# A nanobody against the aromatic face of a DUF1905 protein

The nanobody covers a largely hydrophobic surface of its target, a DUF1905 domain-containing protein from Actinomycetes. Strands carrying phenylalanines and a proline form the middle of this surface, flanked by one loop that presents a tryptophan and a lysine and another that presents a further phenylalanine. All structures and binding effects described here are predicted, not measured.

Target sequence: MKPSFEFTSELTPWESKPSVYFLQVPPDVGANVNDVPTPPRGFGSIAVEVTIGGSTWNTSIFPISSEPDSFFLPVKAAVRRAEGLDEGDLVHATIQLV

Starting nanobody: DVQLVESGGGLVQPGGSLRLSCAASGFVSRIDVMGWFRQAPGKEREFIGAIIIEEGLPFYAVSVKGRFTISRDNSKNTLYLQMNSLRPEDTAVYYCAAILYPREGYEPGQLYWGQGTLVTVSS

The predicted pose of the binder on its target:
Amino acid sequence: MKPSFEFTSELTPWESKPSVYFLQVPPDVGANVNDVPTPPRGFGSIAVEVTIGGSTWNTSIFPISSEPDSFFLPVKAAVRRAEGLDEGDLVHATIQLV
Amino acid sequence: DVQLVESGGGLVQPGGSLRLSCAASGFVSRIDVMGWFRQAPGKEREFIGAIIIEEGLPFYAVSVKGRFTISRDNSKNTLYLQMNSLRPEDTAVYYCAAILYPREGYEPGQLYWGQGTLVTVSS
Repeated sequence: MKPSFEFTSELTPWESKPSVYFLQVPPDVGANVNDVPTPPRGFGSIAVEVTIGGSTWNTSIFPISSEPDSFFLPVKAAVRRAEGLDEGDLVHATIQLV
Repeated sequence: DVQLVESGGGLVQPGGSLRLSCAASGFVSRIDVMGWFRQAPGKEREFIGAIIIEEGLPFYAVSVKGRFTISRDNSKNTLYLQMNSLRPEDTAVYYCAAILYPREGYEPGQLYWGQGTLVTVSS
């Protein structure tokens, strides 16, 4: 069994590719994620199962290179449509390490 | 398995540009992330940038932000690294890398590496 973490962040468009939206995993949560002993992961990414509302899927969280212990979590269009999410919404997410 | 082959390295003057390619073959439909690392002589391997395949989203190390661009053709299994405004400190062997989606019982999150291509920035 792998640990899970919760956070709430603002759904934000990616500046250089505004069709992509993400949530920031805040540094206090990300620090706890980084404390979990795991096998080496390429690119600093971490494989997770994400739950937002009624949607659960597998994806990865990726490091924000200028922010220690912070990650970004892409939220694909299908999930945004299913959960009625728009830019600027505060979104509660649960991630479970896989 | 996935196989990665880099090309496009060479000698370039400071301020110049160079485009690297990385051709992927094998289980390419399973690739989660592709990206670039580099290793200068006597230095540790340094992350440059990567692209999240499903999202088409590139992200970069701070050291190369604004100078390097990662791209990929949707129909191709080829990753590109466009390097602009090259500096002598960019001299390194450049490696393509990929990680596959995790899957029940099969993928431990192993990173697959290419052989590397040498980039020399010198006058």

Numbering is sequential along each chain and follows no antibody scheme. Residues belong to the binder unless marked as the target's.

At the start, Val33, Phe37, Phe47, Ala50, Ala97 and Ile99 surround target Phe43, while CDR2 lies across target Trp14, Phe62, Phe72 and Pro74. Each mutant is made from, and compared with, the best design so far, called the incumbent.

## Asp32→Leu/Pro58→Tyr

Asp32→Leu/Pro58→Tyr scores below the starting design, which stays the incumbent. Asp32 in CDR1 hydrogen-bonds to target Ser60, and Pro58 in CDR2 grazes target Trp14. A leucine side chain cannot make that bond, which may contribute, but the mutant has no reliable pose to inspect.

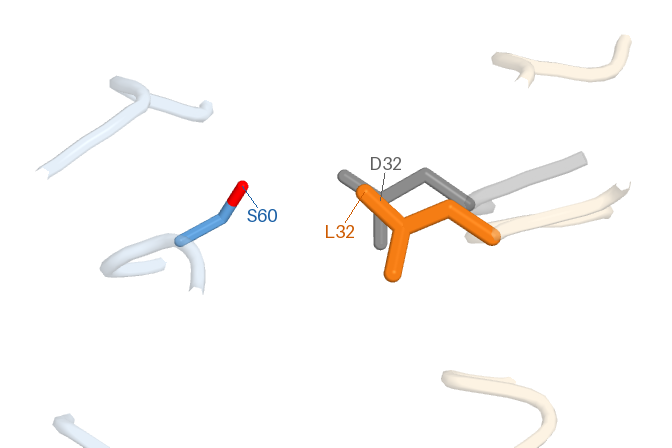
Asp32→Leu beside target Ser60, with the old side chain gray, the new one orange and target residues blue. Each close-up shows one of several predicted models, with close polar atoms joined by dashes; the discussion ignores those that don't recur across predictions.

## Ile99→Leu/Gly109→Gln

Computed binding goes up with Ile99→Leu/Gly109→Gln, and both CDR3 replacements are carried forward. Leu99 keeps the contact with target Phe43 and adds target Arg41. Gly109 lies lightly against target Pro40, whereas Gln109 brushes target Arg41, Ser45 and Ala47. Tyr101 also gains contacts with target Ala47, Asn58 and the Val48 backbone, suggesting that either replacement, or both, seats the loop better.

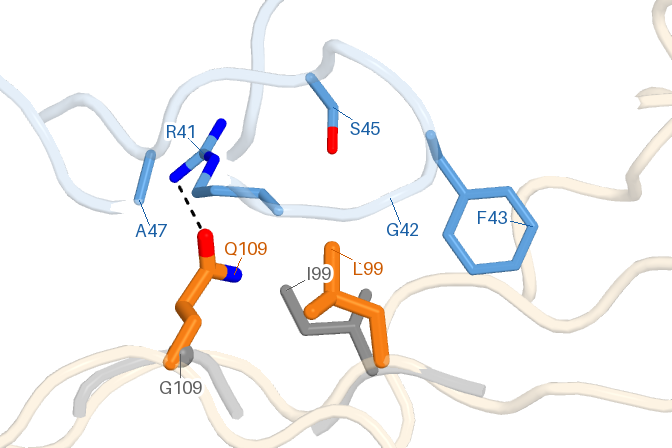
Ile99→Leu/Gly109→Gln with target Arg41, Gly42, Phe43, Ser45 and Ala47.

## Asp32→Leu/Met34→Trp/Ile52→Phe/Leu99→Asp

By the model, Asp32→Leu/Met34→Trp/Ile52→Phe/Leu99→Asp is far less likely to bind, and it is dropped. Its placement is uncertain, so only the old contacts offer clues. The side-chain bond to target Ser60 is forfeited, a charge replaces the leucine against target Phe43, and larger rings may crowd target Phe43 from position 34 and target Phe62 and Phe72 from position 52.

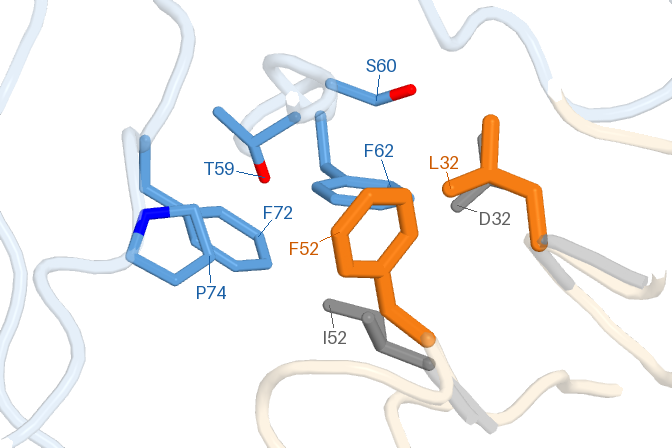
Ile52→Phe and Asp32→Leu laid onto the incumbent's pose, with target Thr59, Ser60, Phe62, Phe72 and Pro74.

## Leu57→Ile/Pro58→Ile/Glu107→Tyr/Leu111→Glu

Leu57→Ile/Pro58→Ile/Glu107→Tyr/Leu111→Glu is computed to be favorable and becomes the incumbent. Ile57 retains target Trp14 and Phe72 and trades target Lys17 for Val20 and Pro74. Ile58 makes a backbone hydrogen bond to target Trp14, plausibly because it has the amide hydrogen that proline lacks. Glu111 gives up leucine's contact with target Phe43 to lie against target Arg41 and bond to the target Gly42 backbone, while Tyr107 finds no lasting partner.

Together, these changes apparently outweigh the losses, which include the bond from Asp32 to target Ser60.

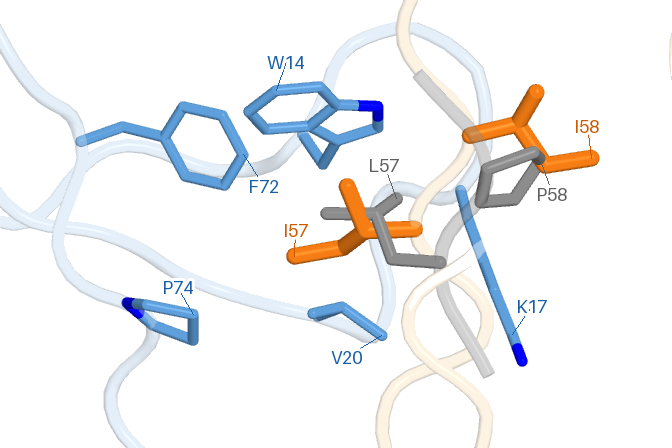
Leu57→Ile and Pro58→Ile with target Trp14, Lys17, Val20, Phe72 and Pro74.

## Phe59→His/Tyr107→Phe

With Phe59→His/Tyr107→Phe, computed binding goes down sharply, so the incumbent stands. His59 still meets target Trp14 and Phe72 but loses target Phe62, and Val62 leaves target Ser65. Phe107 picks up target Val98. A smaller, more polar ring probably suits the aromatic cluster poorly, though the effect of position 59 is not isolated.

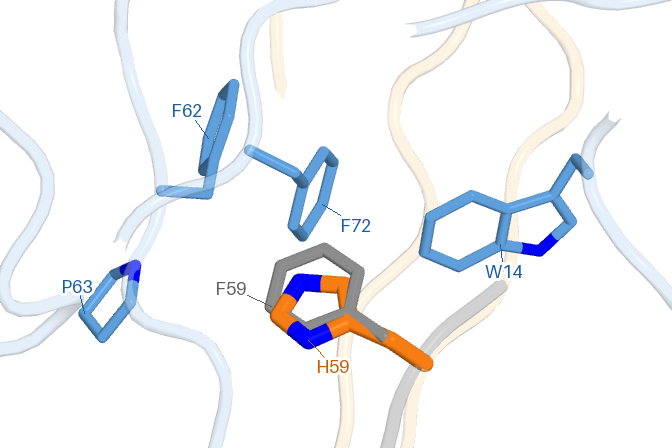
Phe59→His among target Trp14, Phe62, Pro63 and Phe72.

## Glu55→Asp/Ala98→Lys/Leu99→Asn/Tyr107→Phe

Glu55→Asp/Ala98→Lys/Leu99→Asn/Tyr107→Phe is expected to hurt greatly and is not kept. No dependable pose emerges. In the incumbent, Leu99 rests on target Phe43 and Ala98 skims it, so polar or charged residues here may spoil the ring's hydrophobic surroundings. The shorter Asp55 may also fail to reach target Val20 and Pro74.

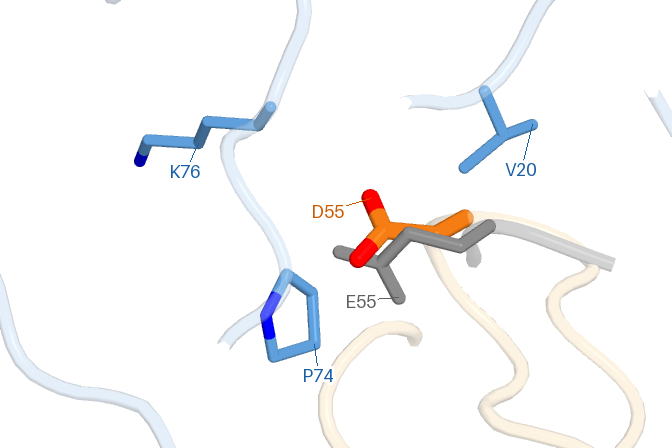
Glu55→Asp near target Val20, Pro74 and Lys76.

## Ile58→Val

Ile58→Val scores about level with the incumbent, and isoleucine stays. The backbone hydrogen bond to target Trp14 survives, although Ile57 loses touch with target Phe72. This fits a position that works through its main chain, where one methyl group matters little.

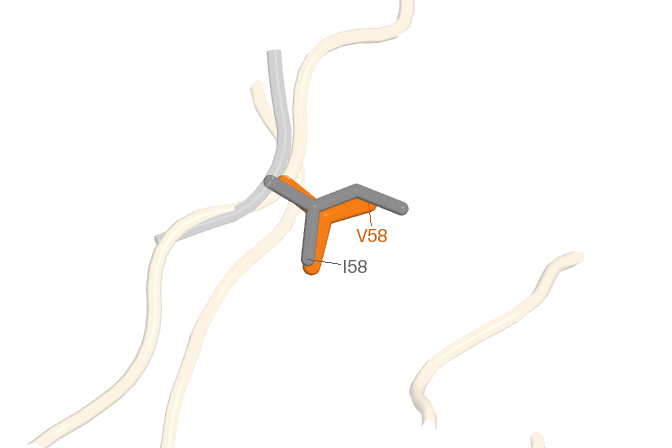
Ile58→Val, with no target residue close enough to be drawn.

## Asp32→His

Asp32→His makes the nanobody more likely to bind, by the model, and is adopted. By this stage Asp32 has no stable target contact. His32 lies against target Thr59 and Ser60 and hydrogen-bonds to the serine's side chain and backbone. Imidazole offers both a flat face and polar nitrogens, a likely match for this hydroxyl-bearing strand. Elsewhere, Phe47 regains target Phe43, while Val62 leaves target Ser65 and Ser66.

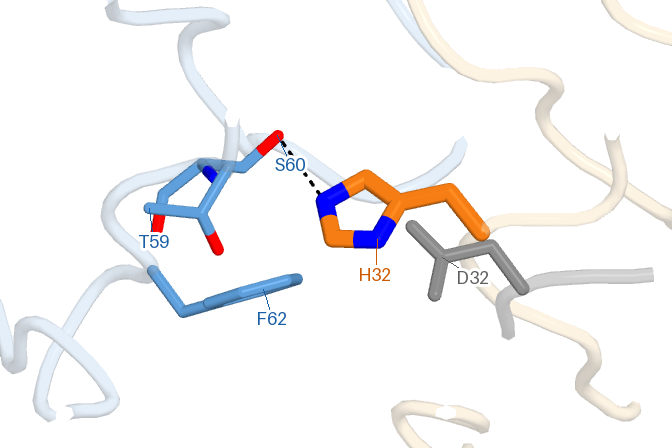
Asp32→His with target Thr59, Ser60 and Phe62.

## Ser29→Gly/Tyr101→Asn/Pro102→Tyr/Gly105→Pro

The mutant Ser29→Gly/Tyr101→Asn/Pro102→Tyr/Gly105→Pro is computed to be unfavorable and is set aside. Pro102 sits against target Ala47 and Val98, contacts that Tyr102 does not keep. Position 101 only grazes target Asn58 in either form, and positions 29 and 105 stay off the target. Gln109 gains target Ala47 and Ser60, but removing one proline and adding another may distort CDR3.

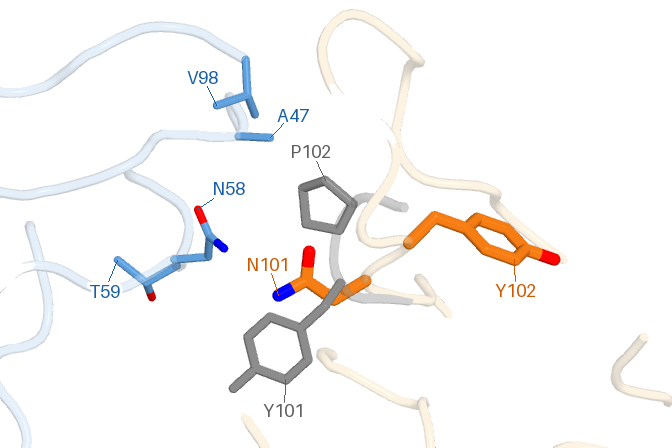
Pro102→Tyr and Tyr101→Asn with target Ala47, Asn58, Thr59 and Val98.

## Glu55→Trp/Gly56→Glu/Ala97→Lys/Leu99→Glu

Glu55→Trp/Gly56→Glu/Ala97→Lys/Leu99→Glu scores far below the incumbent and is discarded. Trp55 keeps target Pro74 and swaps target Lys76 for Val20, and Glu56 forms a salt bridge with target Lys17. However, Lys97 and Glu99 put charged side chains against target Phe43 in place of nonpolar ones, and stripping water from them probably costs more than the bridge returns. His32 and Phe59 also lose contacts.

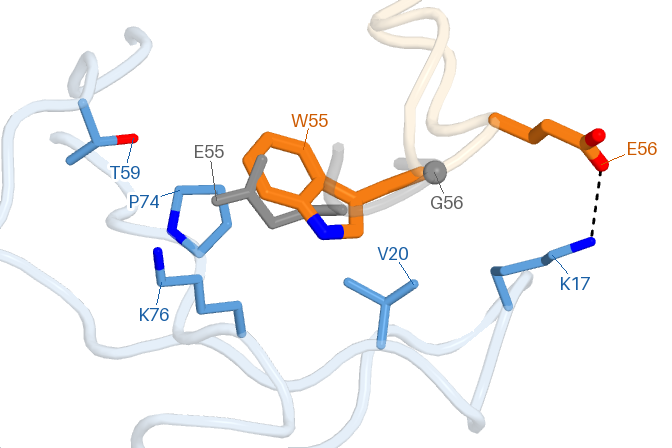
Glu55→Trp and Gly56→Glu with target Lys17, Val20, Thr59, Pro74 and Lys76.

## Tyr107→Phe/Pro108→Tyr

Computed binding goes down for Tyr107→Phe/Pro108→Tyr, and neither replacement is kept. Both original residues lean on target Pro39. Afterwards Phe107 only brushes target Val98, and Tyr108 has no persistent contact, so this stretch of CDR3 seems to loosen its hold.

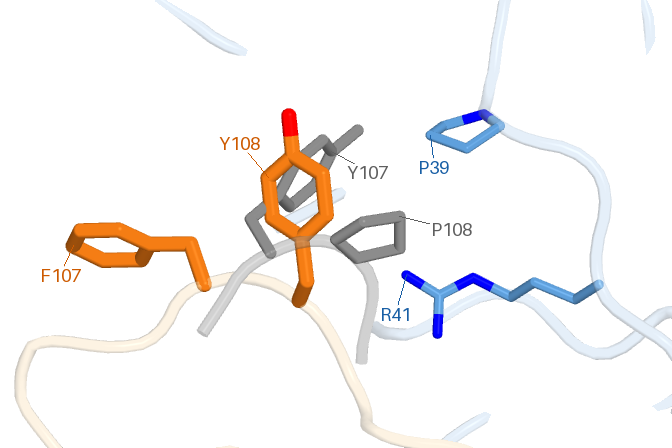
Tyr107→Phe/Pro108→Tyr near target Pro39 and Arg41, with the old binder laid onto the new pose.

## Pro108→Tyr

Pro108→Tyr alone is expected to hurt, so proline remains. Positions 107 and 108 again lose target Pro39, and new contacts from Gln109 to target Ala47 and Ser60 do not compensate. This replacement could therefore account for the preceding result, perhaps because proline's restricted backbone shapes the loop.

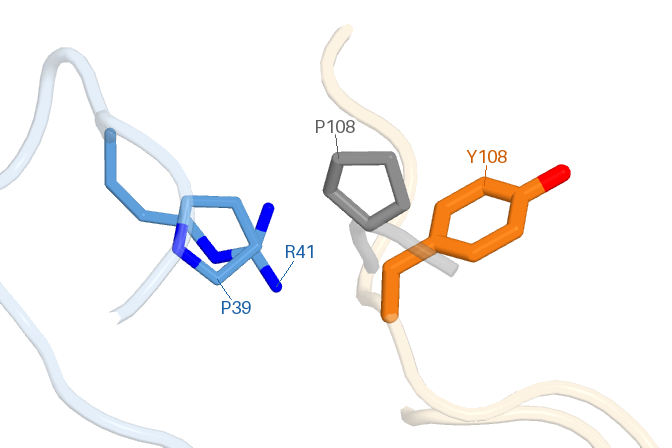
Pro108→Tyr with target Pro39 and Arg41.

## Leu100→Val

Leu100→Val scores above the incumbent and takes its place. Neither side chain holds a target contact, so the effect is presumably indirect, with β-branched valine perhaps altering the shape of CDR3. Tyr101 and Tyr106 engage target Asn58, and Gln109 reaches target Ala47. Meanwhile, Tyr107 and Pro108 leave target Pro39, and His32 loses its bond to the target Ser60 backbone. This exchange does not clearly explain the gain.

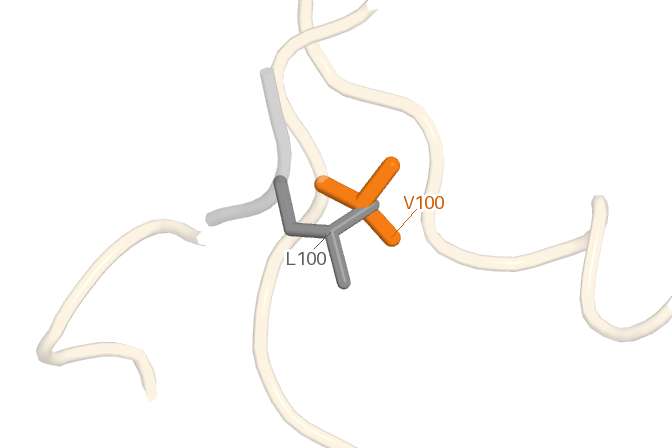
Leu100→Val, with no target residue near enough to appear.

## Val28→Thr/Met34→Gln/Ile57→Tyr/Gln110→Glu

Val28→Thr/Met34→Gln/Ile57→Tyr/Gln110→Glu is expected to help, and the whole set is carried forward. Tyr57 keeps target Trp14, Val20 and Pro74 and exchanges target Phe72 for Tyr21, hydrogen-bonding to that residue's backbone. Nearby, Glu55 leaves target Pro74 but gains target Lys17, Val20 and Ala77.

Positions 28 and 110 remain off the target, and position 34 still only skims target Phe43. Tyrosine's broad ring and polar tip offer the most visible explanation, but no mutant tests that replacement alone.

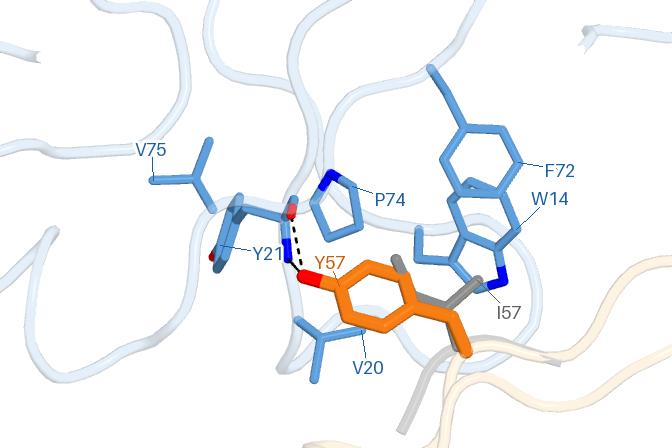
Ile57→Tyr with target Trp14, Val20, Tyr21, Phe72, Pro74 and Val75.

## Val33→Tyr/Ile58→Tyr/Gln109→Tyr/Glu111→Asn

Val33→Tyr/Ile58→Tyr/Gln109→Tyr/Glu111→Asn is computed to be strongly unfavorable and is dropped. The model cannot place it with confidence. Val33 fits against target Phe43 and Phe62, where tyrosine may be too large. Also at risk are the hydrogen bonds from Gln109 to target Arg41 and Ser60, and from Glu111 to target Gly42. Tyr58 could in principle keep the backbone bond to target Trp14.

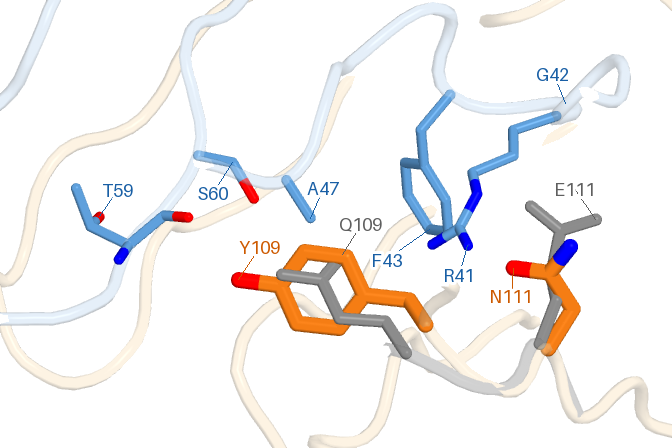
Gln109→Tyr and Glu111→Asn laid onto the incumbent's pose, with target Arg41, Gly42, Phe43, Ala47, Thr59 and Ser60.

## Glu55→Tyr/Tyr57→Asn/Leu99→Pro/Tyr107→Asn

The model finds Glu55→Tyr/Tyr57→Asn/Leu99→Pro/Tyr107→Asn much less likely to bind, leaving the incumbent in place. The replacements remove the acid that pairs with target Arg80, the ring against target Trp14 and Tyr21, the leucine on target Phe43 and the ring on target Asn58. No trustworthy pose results, and any of these losses could contribute.

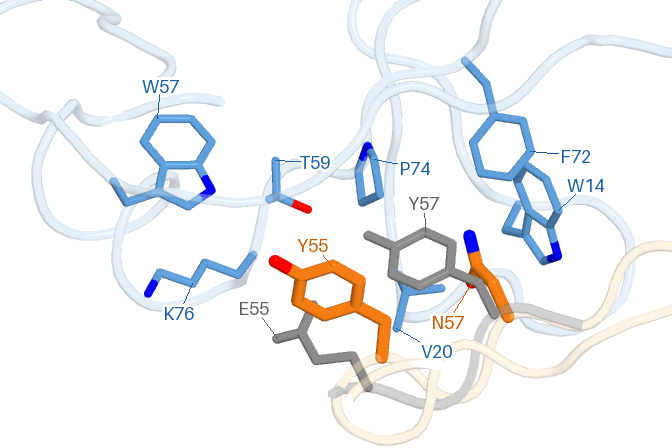
Glu55→Tyr and Tyr57→Asn laid onto the incumbent's pose, with target residues including Trp14, Val20, Phe72, Pro74 and Lys76.

## Gln109→Glu

On Gln109→Glu, computed binding goes down, and glutamine is retained. Glu109 keeps the backbone bond to target Arg41 but loses the side-chain bonds to target Arg41 and Ser60 and the contact with target Ala47. His32 also lets go of target Thr59 and Ser60. Despite the nearby arginine, the site seems to prefer a neutral amide, which can donate hydrogen bonds as well as accept them.

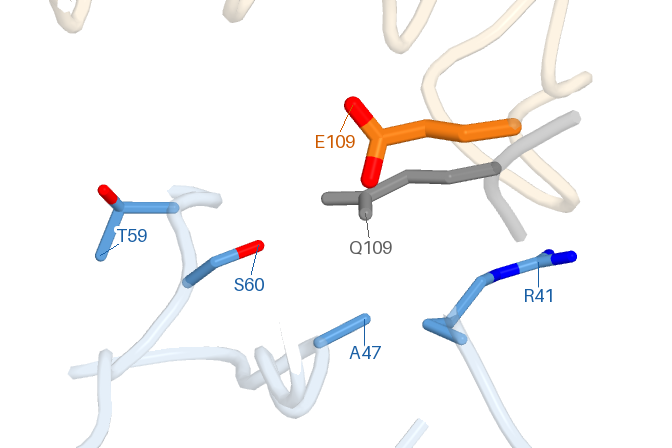
Gln109→Glu with target Arg41, Ala47, Thr59 and Ser60.

## Phe59→Leu/Leu99→Phe

Phe59→Leu/Leu99→Phe scores far below the incumbent and is not adopted. Both positions remain hydrophobic, yet no reliable pose is found. Leucine may be too small to span target Trp14, Phe62 and Phe72, or phenylalanine too bulky beside target Phe43, or both.

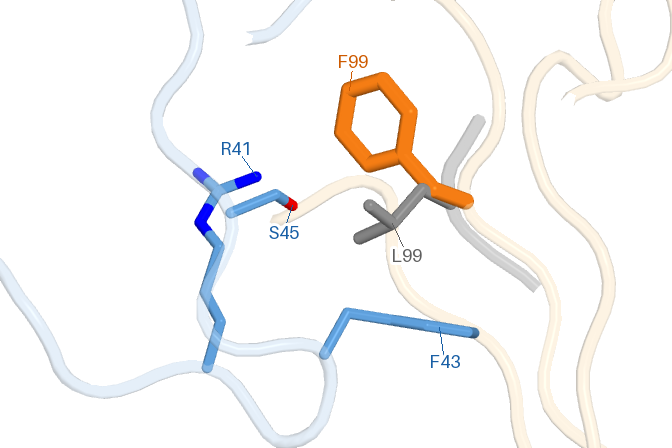
Leu99→Phe laid onto the incumbent's pose, with target Arg41, Phe43 and Ser45.

## Tyr107→Asn

Tyr107→Asn is expected to hurt badly, so tyrosine stays. The ring lies against target Asn58, whereas Asn107 touches target Val98. Over in CDR2, Glu55 loses target Lys17, Val20 and Ala77, while Tyr57 gains target Phe72. Such distant changes suggest that the ring helps set the orientation of the whole nanobody, even though it has no lasting contact when first introduced.

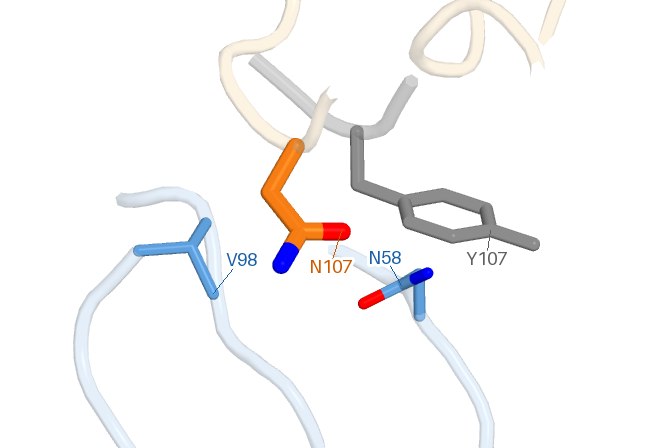
Tyr107→Asn with target Asn58 and Val98.

## The resulting design

The best design overall is the incumbent established by Val28→Thr/Met34→Gln/Ile57→Tyr/Gln110→Glu. It also carries Asp32→His, Pro58→Ile, Ile99→Leu, Leu100→Val, Glu107→Tyr, Gly109→Gln and Leu111→Glu. By the model, it is far more likely to bind than the starting nanobody, and its interface is predicted with confidence.

Final sequence: DVQLVESGGGLVQPGGSLRLSCAASGFTSRIHVQGWFRQAPGKEREFIGAIIIEEGYIFYAVSVKGRFTISRDNSKNTLYLQMNSLRPEDTAVYYCAALVYPREGYYPQEEYWGQGTLVTVSS

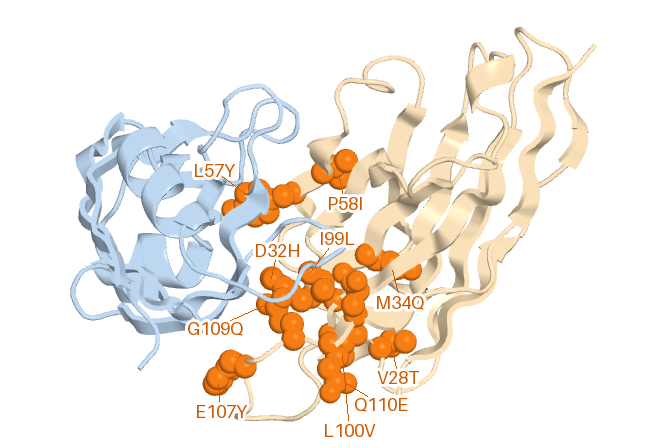
The final complex, with the target pale blue, the binder pale orange and side chains that differ from the start as orange spheres.

## What this target wants from a binder

The predictions favor a nonpolar pocket around target Phe43, built from Val33, Phe37, Phe47, Ala50, Ala97 and Leu99. Beside it, they favor Ile52 and an aromatic Phe59 over target Phe62 and Phe72, with Tyr57 reaching target Trp14 and Tyr21. Isoleucine and valine serve about equally at position 58, where the backbone makes the bond.

Around this core, the favored side chains are mostly polar: His32 and a neutral Gln109 at target Ser60, Glu111 by target Arg41 and Gly42, and Glu55 by target Lys76 and Arg80. CDR3 is predicted to do best with Val100, Tyr107 and Pro108, probably in part through loop shape. Single replacements support the choices at 32, 100, 107, 108 and 109, while the other preferences rest mainly on contacts and combined mutants.

The predictions argue against charged or polar residues at positions 97 and 99, extra bulk around target Phe43, and smaller side chains at 59, although each appears only alongside other replacements. Tyrosine at 108, glutamate at 109 and especially asparagine at 107 each lower computed binding on their own.